# Mutating a nanobody against a DUF1492 domain-containing protein

Target, a DUF1492 domain-containing protein: MTTKEYLSQVYLLSVRVRTKQQQAAELRNNISGVSGIDYSGIKVQVTPTPKMQDSIDRLISLEELIAQEILELEQKKEKIVNQINRLRSPLHIQILKMRYIDFLGWEKIAKQTKYSTRQIYRLHQNAIREFQERNKI

Starting nanobody (both chains are numbered sequentially): QVQLVESGGGLVQAGGSLRLSCAASGSILFILEVGWYRQAPGKERELVAAIDNFDDSTYYADSVKGRFTISRDNAKNTVYLQMNSLKPEDTAVYYCAASVIPDEDDYWGQGTQVTVSS

Here is the predicted structure of the unmutated complex.
Amino acid sequence: MTTKEYLSQVYLLSVRVRTKQQQAAELRNNISGVSGIDYSGIKVQVTPTPKMQDSIDRLISLEELIAQEILELEQKKEKIVNQINRLRSPLHIQILKMRYIDFLGWEKIAKQTKYSTRQIYRLHQNAIREFQERNKI
Amino acid sequence: QVQLVESGGGLVQAGGSLRLSCAASGSILFILEVGWYRQAPGKERELVAAIDNFDDSTYYADSVKGRFTISRDNAKNTVYLQMNSLKPEDTAVYYCAASVIPDEDDYWGQGTQVTVSS
Repeated sequence: MTTKEYLSQVYLLSVRVRTKQQQAAELRNNISGVSGIDYSGIKVQVTPTPKMQDSIDRLISLEELIAQEILELEQKKEKIVNQINRLRSPLHIQILKMRYIDFLGWEKIAKQTKYSTRQIYRLHQNAIREFQERNKI
Repeated sequence: QVQLVESGGGLVQAGGSLRLSCAASGSILFILEVGWYRQAPGKERELVAAIDNFDDSTYYADSVKGRFTISRDNAKNTVYLQMNSLKPEDTAVYYCAASVIPDEDDYWGQGTQVTVSS
């Protein structure tokens, strides 16, 4: 695994969580659409069908998995941020955080830092090198 | 290994509208940001608008702010540039580009011509 691939884990885990959250939202909408429960001042007990119960069970399992993956993401992000903060160059720290923690594209990084694209490319290469030296990754 | 295909360019009268499309395929999960750039003859390529793949935050160049709108349809993996109140100075070849992690190089489409007549 290259250093760039290692640093990209925060983004990849973030996408994985977001995808599962979208799946859970879709599943929740499907359950709501099927149940049609109305509570207009009449106390009604609705027993789920076996098919509806399976969908509810899948949603619960998916939400538990999402919670576990959010924890994994937070732990990985904390570790990587701490490793980035060990660098001596404040500019290298800034560039790595903007790219790998804030998920900014190179053009946006260039505009925000007021460096040219060529300068950003060089700074990124140097930041990766310093990260490798400091963290042995 | 991302492919981008632009469409929607053409000839339009000043004050008119066009909608550009950028369809993405391949390793699209790794796209951080999609941007629209333009290059008029004899000028440098400039960023016109961009949309972040994670939180949908947007950027617009001052010259197009209020007139252009960038949006994304995740179901179609397509980014759109709605261009309203077009001016002759908007005439250019428009490119979409994707910033892809962990790659340092952006991926570019072929370009689509937009011509605004006075």

All structures and binding effects described here are computed, and none has been tested experimentally.

## Phe30Gly

Phe30Gly, in the binder's CDR1, is expected to enhance affinity. The starting design cannot be placed reliably on the target, whereas this variant settles into position with Gly30 just grazing the target's Tyr11 and Leu12. Glycine offers almost no contact surface, so the benefit probably comes from removing an obstructive ring or freeing the loop's backbone. This variant becomes the baseline.

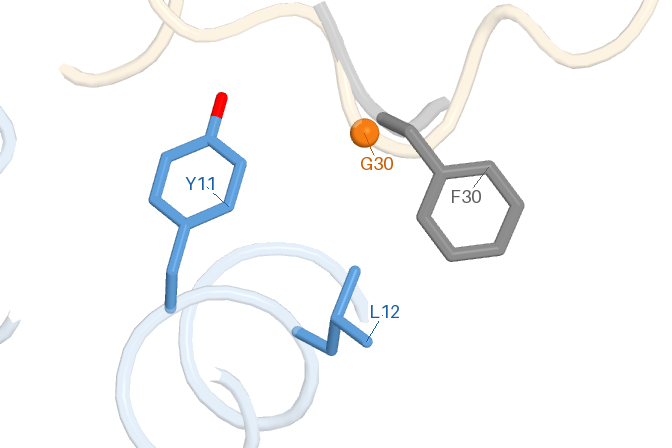
Phe30Gly beside target Tyr11 and Leu12, with the old side chain in gray, the new one in orange and target residues in blue. Here and below, any dashes link polar atoms that lie close in one sampled model; the text follows the consensus of the predictions, so the two can differ.

## Leu32Tyr + Phe54Asp

With Leu32Tyr + Phe54Asp, the nanobody is predicted to bind far more weakly. In the baseline, CDR1's Leu32 rests against target Tyr11, Arg99 and Phe103. CDR2's Phe54 lies on target Tyr11, Ser14 and Phe103 and makes a backbone hydrogen bond to Arg18. The variant has no dependable docking position. Either crowding at 32 or a charge against the aromatic patch at 54 could be responsible.

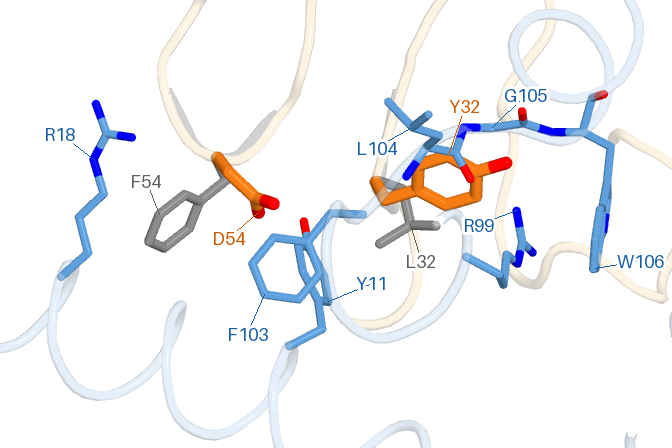
Leu32Tyr + Phe54Asp overlaid on the baseline pose, near target Tyr11, Arg18, Arg99 and Phe103.

## Asp56Ser

Asp56Ser is expected to leave affinity essentially unchanged. Neither side chain at this CDR2 position keeps a consistent contact with the target, which fits the indifference to losing the charge. The baseline retains Asp56.

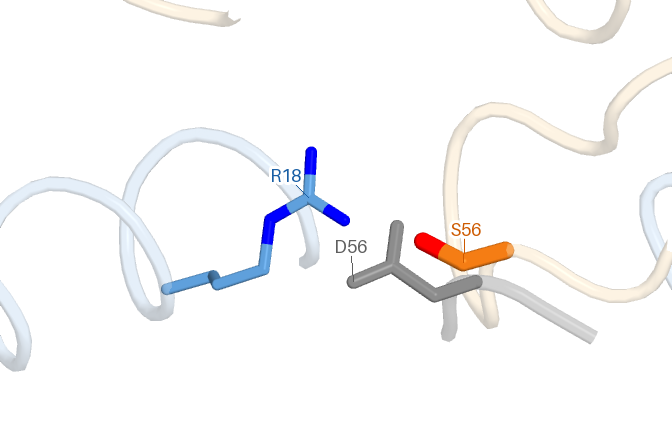
Asp56Ser with target Arg18.

## Ile31Val + Val100Ala

Trimming two side chains with Ile31Val + Val100Ala is expected to hurt. Binder Ile31 in CDR1 and Val100 in CDR3 form backbone hydrogen bonds to target Tyr11 and Arg99, respectively, and the variant's placement becomes uncertain. Those bonds need no particular side chain, so the smaller residues may instead support the loops less well.

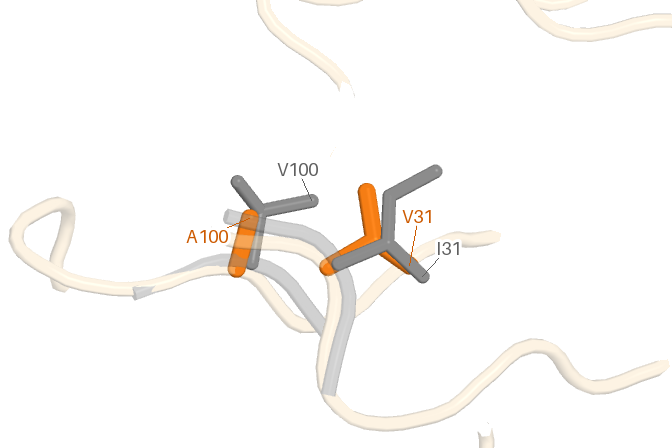
Ile31Val + Val100Ala, with no target residue near enough to be drawn.

## Asp55Glu + Ser99Thr

Asp55Glu + Ser99Thr is predicted to destabilize the complex. Binder Asp55 in CDR2 only brushes target Arg18, while Ser99 in CDR3 hydrogen-bonds to target Arg99. No convincing binding mode remains after the change. Threonine keeps the hydroxyl, but its methyl group could disturb the bond's geometry, although the longer acid at 55 may also contribute.

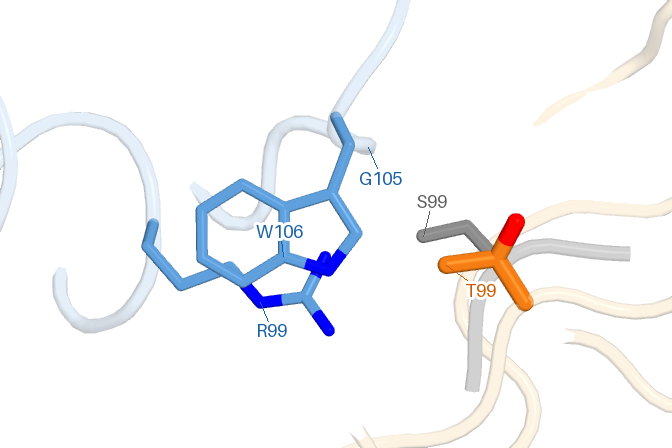
Ser99Thr near target Arg99, Gly105 and Trp106.

## Leu32Phe

Leu32Phe alone is expected to reduce affinity sharply. Leucine's fit against target Tyr11, Arg99 and Phe103 gives way to a complex with no well-defined arrangement. Since phenylalanine is also hydrophobic, size or shape is the likely problem. An aromatic ring here could have been enough to account for the earlier Leu32Tyr + Phe54Asp result.

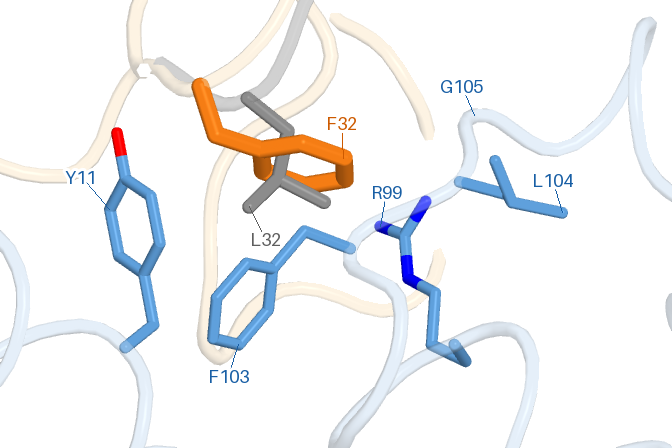
Leu32Phe among target Tyr11, Arg99, Phe103, Leu104 and Gly105.

## Ile31Phe

The Ile31Phe variant is expected to be a much weaker binder. Ile31 engages target Tyr11 through a backbone hydrogen bond, yet replacing its side chain leaves the whole nanobody without a reliable position. The contacts do not explain this, though a bulky ring might distort CDR1.

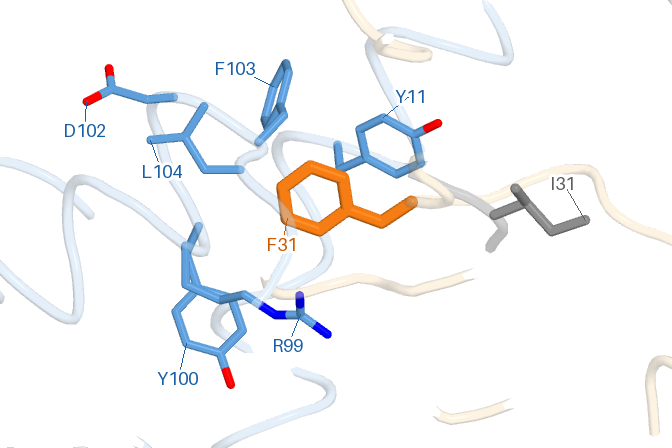
Ile31Phe superimposed on the baseline pose, near target Tyr11, Arg99, Tyr100 and Phe103.

## Phe54Met + Glu104Asn

Phe54Met + Glu104Asn is predicted to bind more weakly. Met54 keeps target Tyr11 and Ser14 and adds packing on Val15 and Arg18, but it loses Phe103, and the backbone bond to Arg18 passes to binder Asn53.

In CDR3, Asn104 preserves the backbone bond to target Trp106. However, it loses contact with His124 and replaces a salt bridge to Lys4 with a neutral hydrogen bond. The missing charge is a plausible cost, but it cannot be separated from the change at 54.

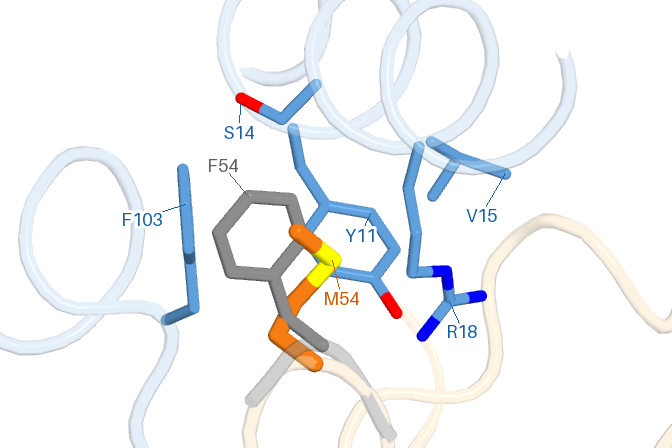
Phe54Met against target Tyr11, Ser14, Val15, Arg18 and Phe103.

## Glu104Asp

Shortening the acid with Glu104Asp is expected to help. Asp104 retains both the salt bridge to target Lys4 and the backbone bond to Trp106, and now nestles against Lys4 instead of His124. The shorter side chain may hold its charge in place with less flexibility to lose on binding. Asp104 joins Gly30 in the baseline.

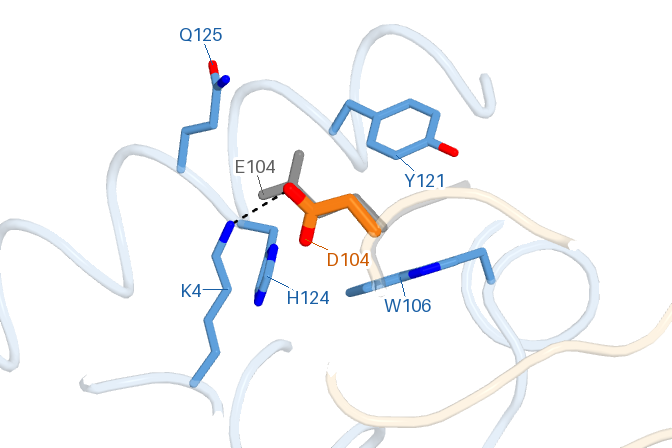
Glu104Asp with target Lys4, Trp106, Tyr121, His124 and Gln125.

## Ile31Leu + Asp105Ile

Ile31Leu + Asp105Ile is expected to hurt considerably. Binder Ile31 supplies the backbone bond to target Tyr11, whereas Asp105 in CDR3 has no persistent target partner, and the variant fails to dock convincingly. Altered branching at 31 would fit that position's apparent sensitivity, but replacing a charge with a hydrophobic group at 105 could also unsettle CDR3.

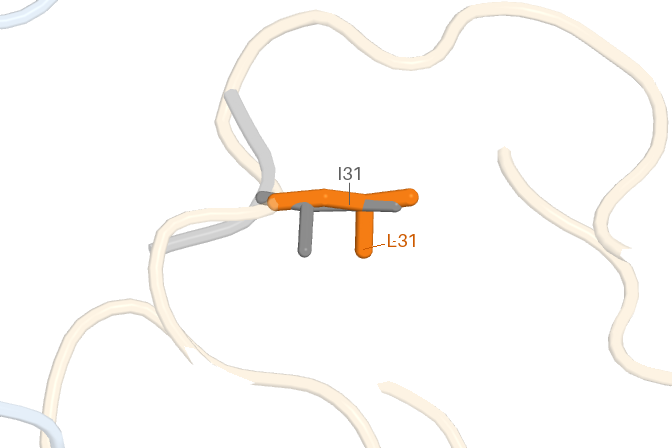
Ile31Leu laid onto the baseline pose, with no target residue within drawing range.

## Phe54Leu + Pro102Ser

Phe54Leu + Pro102Ser is predicted to stabilize the complex. Leu54 keeps the packing on target Tyr11, Ser14, Arg18 and Phe103 and the backbone bond to Arg18, and it adds Val15. Unlike methionine, it therefore reaches along the helix without giving up Phe103. In CDR3, Pro102 lay against target Lys4 and Glu5, while Ser102 only skims Lys4 and Ser8.

Elsewhere, binder Tyr37 gains a hydrogen bond to target Glu107, and Asp56 a salt bridge to Arg18. Binder Ile101 takes over packing on target Arg99 from Leu32, and binder Tyr59 loses its hydrogen bond to Lys111. Either mutation could drive this resettling, and both are carried forward.

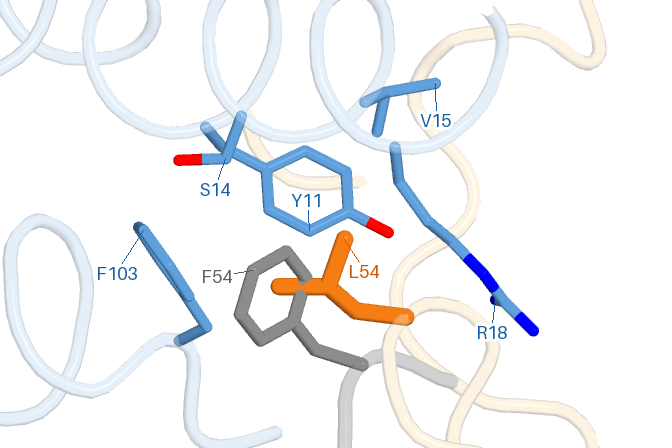
Phe54Leu beside target Tyr11, Ser14, Val15, Arg18 and Phe103.

## Leu32Tyr + Ile101Ala

Leu32Tyr + Ile101Ala is expected to reduce affinity greatly. Binder Leu32 contacts target Tyr11 and Phe103, while Ile101 in CDR3 sits among target Ser8, Tyr11, Arg99 and Tyr100. The variant's orientation is unresolved. Alanine would leave much of isoleucine's space empty, but the ring at 32 could explain the loss by itself.

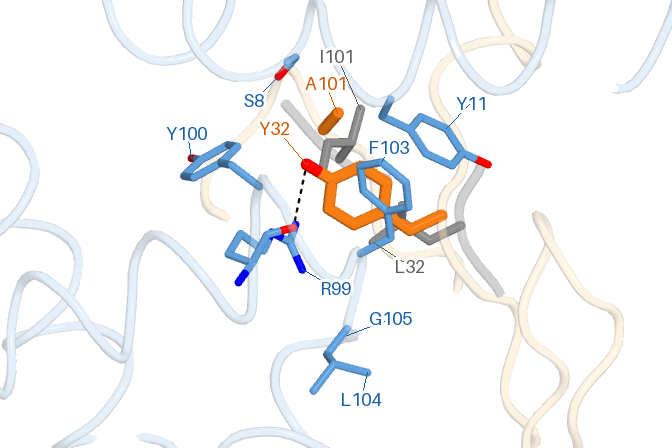
Leu32Tyr + Ile101Ala near target Ser8, Tyr11, Arg99, Tyr100 and Phe103.

## Leu32Ile + Asp103Glu

The conservative pair Leu32Ile + Asp103Glu is predicted to bind more tightly. Ile32 still touches target Tyr11 and Phe103, and CDR3's Glu103 maintains the backbone bonds to target Arg99 and Trp106. Binder Glu33 gains packing on target Lys108, while Tyr37 loses its hydrogen bond to Glu107. These small shifts do not clearly explain the gain. Both mutations enter the baseline.

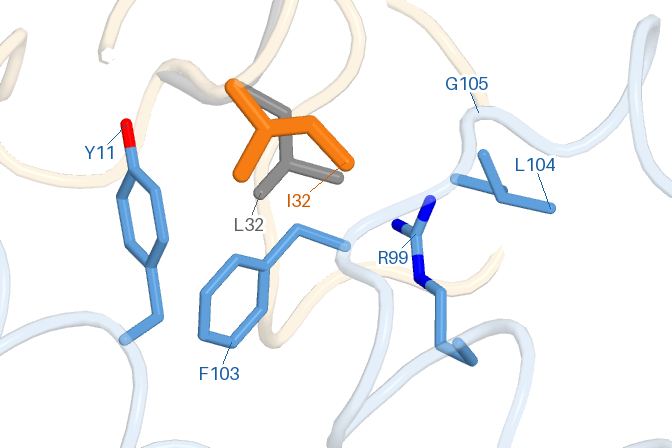
Leu32Ile with target Tyr11, Arg99, Phe103, Leu104 and Gly105.

## Ile101Tyr

Ile101Tyr is predicted to destabilize the complex severely. Isoleucine fits among target Ser8, Tyr11, Arg99 and Tyr100, but with tyrosine no trustworthy complex emerges. This recess probably suits a compact, branched side chain and lacks room for a long, flat ring.

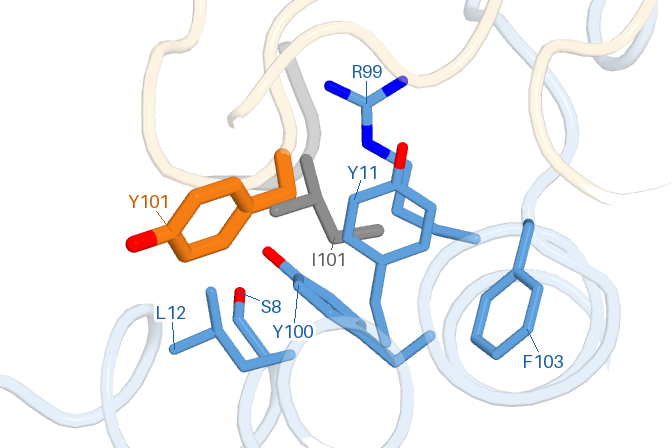
Ile101Tyr among target Ser8, Tyr11, Leu12, Arg99, Tyr100 and Phe103.

## Val100Phe + Glu103Ser

Val100Phe + Glu103Ser is expected to give a far weaker binder. Both binder positions keep their backbone bonds to target Arg99, Ser103 keeps the one to Trp106, and binder Leu29 even gains packing on target Leu12. The contacts thus leave the drop unexplained. Strain from the ring or loss of a negative charge near target Arg99 are possibilities.

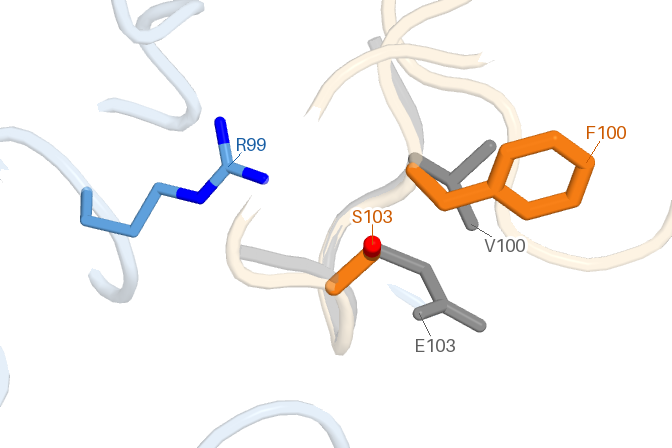
Val100Phe + Glu103Ser beside target Arg99.

## Ile32Asn + Asn53Ile

Ile32Asn + Asn53Ile is expected to enhance affinity. Asn32 stays against target Tyr11 and trades packing on Phe103 for a hydrogen bond to that residue's backbone. A small amide is well suited to satisfying an exposed backbone group in this target loop. In CDR2, Ile53 gives up asparagine's hydrogen bonds to target Tyr11 and Arg18, keeping only a glancing contact with Tyr11.

Binder Ile101 now reaches target Phe103 and framework Leu47 meets Lys111, while Leu54 leaves Tyr11. The bond from Asn32 is an appealing explanation, but neither mutation is tested alone. The pair is carried forward.

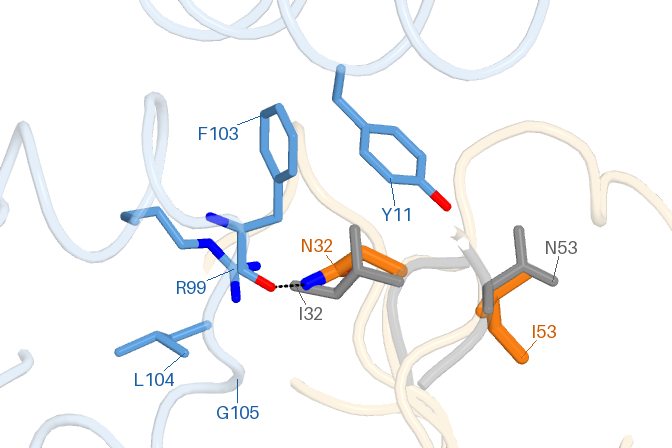
Ile32Asn + Asn53Ile with target Tyr11, Arg99, Phe103, Leu104 and Gly105.

## Asp104Phe

Asp104Phe is expected to reduce affinity. In the current baseline, Asp104 forms a salt bridge to target Lys4, hydrogen-bonds to Gln125 and lies against Tyr121. Phenylalanine keeps the backbone bond to Trp106 and packs against Trp106, Ile120 and Tyr121, and binder Ile101 gains a backbone bond to target Arg99. These additions apparently do not repay the loss of the two polar side-chain interactions.

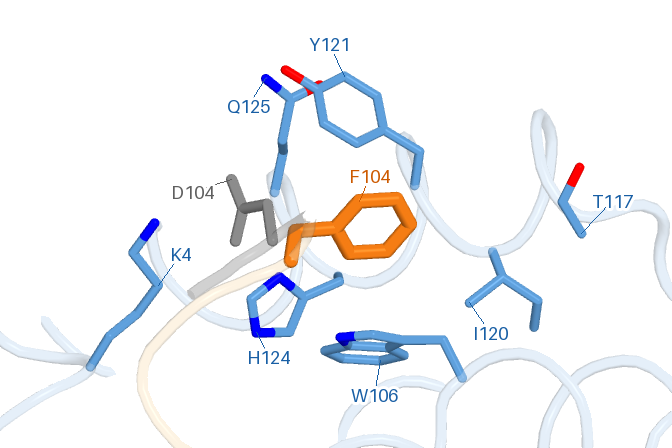
Asp104Phe near target Lys4, Trp106, Ile120, Tyr121 and Gln125.

## Ile31Met + Asp55Glu

Ile31Met + Asp55Glu is predicted to bind much more weakly. Met31 retains the backbone bond to target Tyr11, and Glu55 turns a marginal contact with Arg18 into a salt bridge. Binder Leu29 and Leu54 gain contacts with target Tyr11, and Ile101 gains a backbone bond to Arg99.

However, binder Leu47 separates from target Glu107 and Lys111, and binder Asp52 loses its salt bridge to Lys108. The nanobody may be tilting toward one side of the site at the other's expense, though which mutation causes this is unclear.

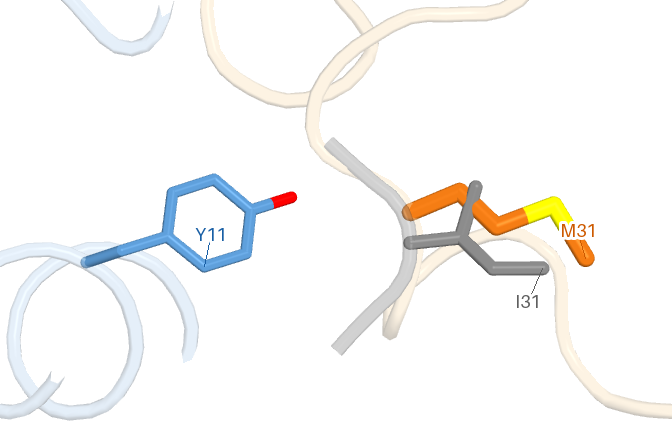
Ile31Met next to target Tyr11.

## The final design and what this target wants

The best design overall combines Phe30Gly + Leu32Asn + Asn53Ile + Phe54Leu + Pro102Ser + Asp103Glu + Glu104Asp. It has a confidently modeled interface and is predicted to bind far more tightly than the starting nanobody.

Final sequence: QVQLVESGGGLVQAGGSLRLSCAASGSILGINEVGWYRQAPGKERELVAAIDILDDSTYYADSVKGRFTISRDNAKNTVYLQMNSLKPEDTAVYYCAASVISEDDDYWGQGTQVTVSS

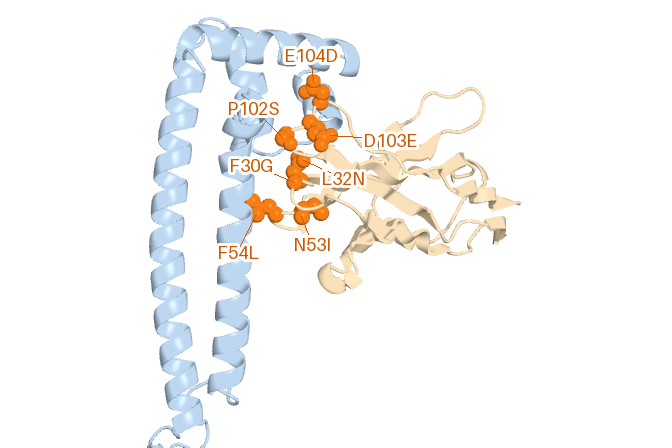
The final complex, with the target in pale blue, the binder in pale orange and side chains that differ from the start as orange spheres.

The predictions favor compact side chains around target Tyr11 and Phe103. Binder Ile101 fills the recess beside Tyr11, Leu54 covers Ser14, Val15, Arg18 and Phe103, and Asn32 bonds to the backbone of Phe103. Glycine is preferred to phenylalanine at binder position 30.

They also favor acids facing the target's lysines, with binder Asp104 at Lys4 and Glu33 and Asp52 at Lys108. Binder Tyr37, Leu47 and Tyr59 provide packing over target Glu107 and Lys111.

Binder Ser99 hydrogen-bonds to target Arg99, while Ile31, Val100 and Glu103 anchor the loops through backbone bonds to target Tyr11, Arg99 and Trp106. Ile31 looks especially worth keeping, since every variant that replaces it is predicted to be weaker, although most carry a second mutation.

The clearest things to avoid, by these predictions, are aromatic rings at binder positions 31, 32 and 101, and trading the acid at 104 for hydrophobic bulk.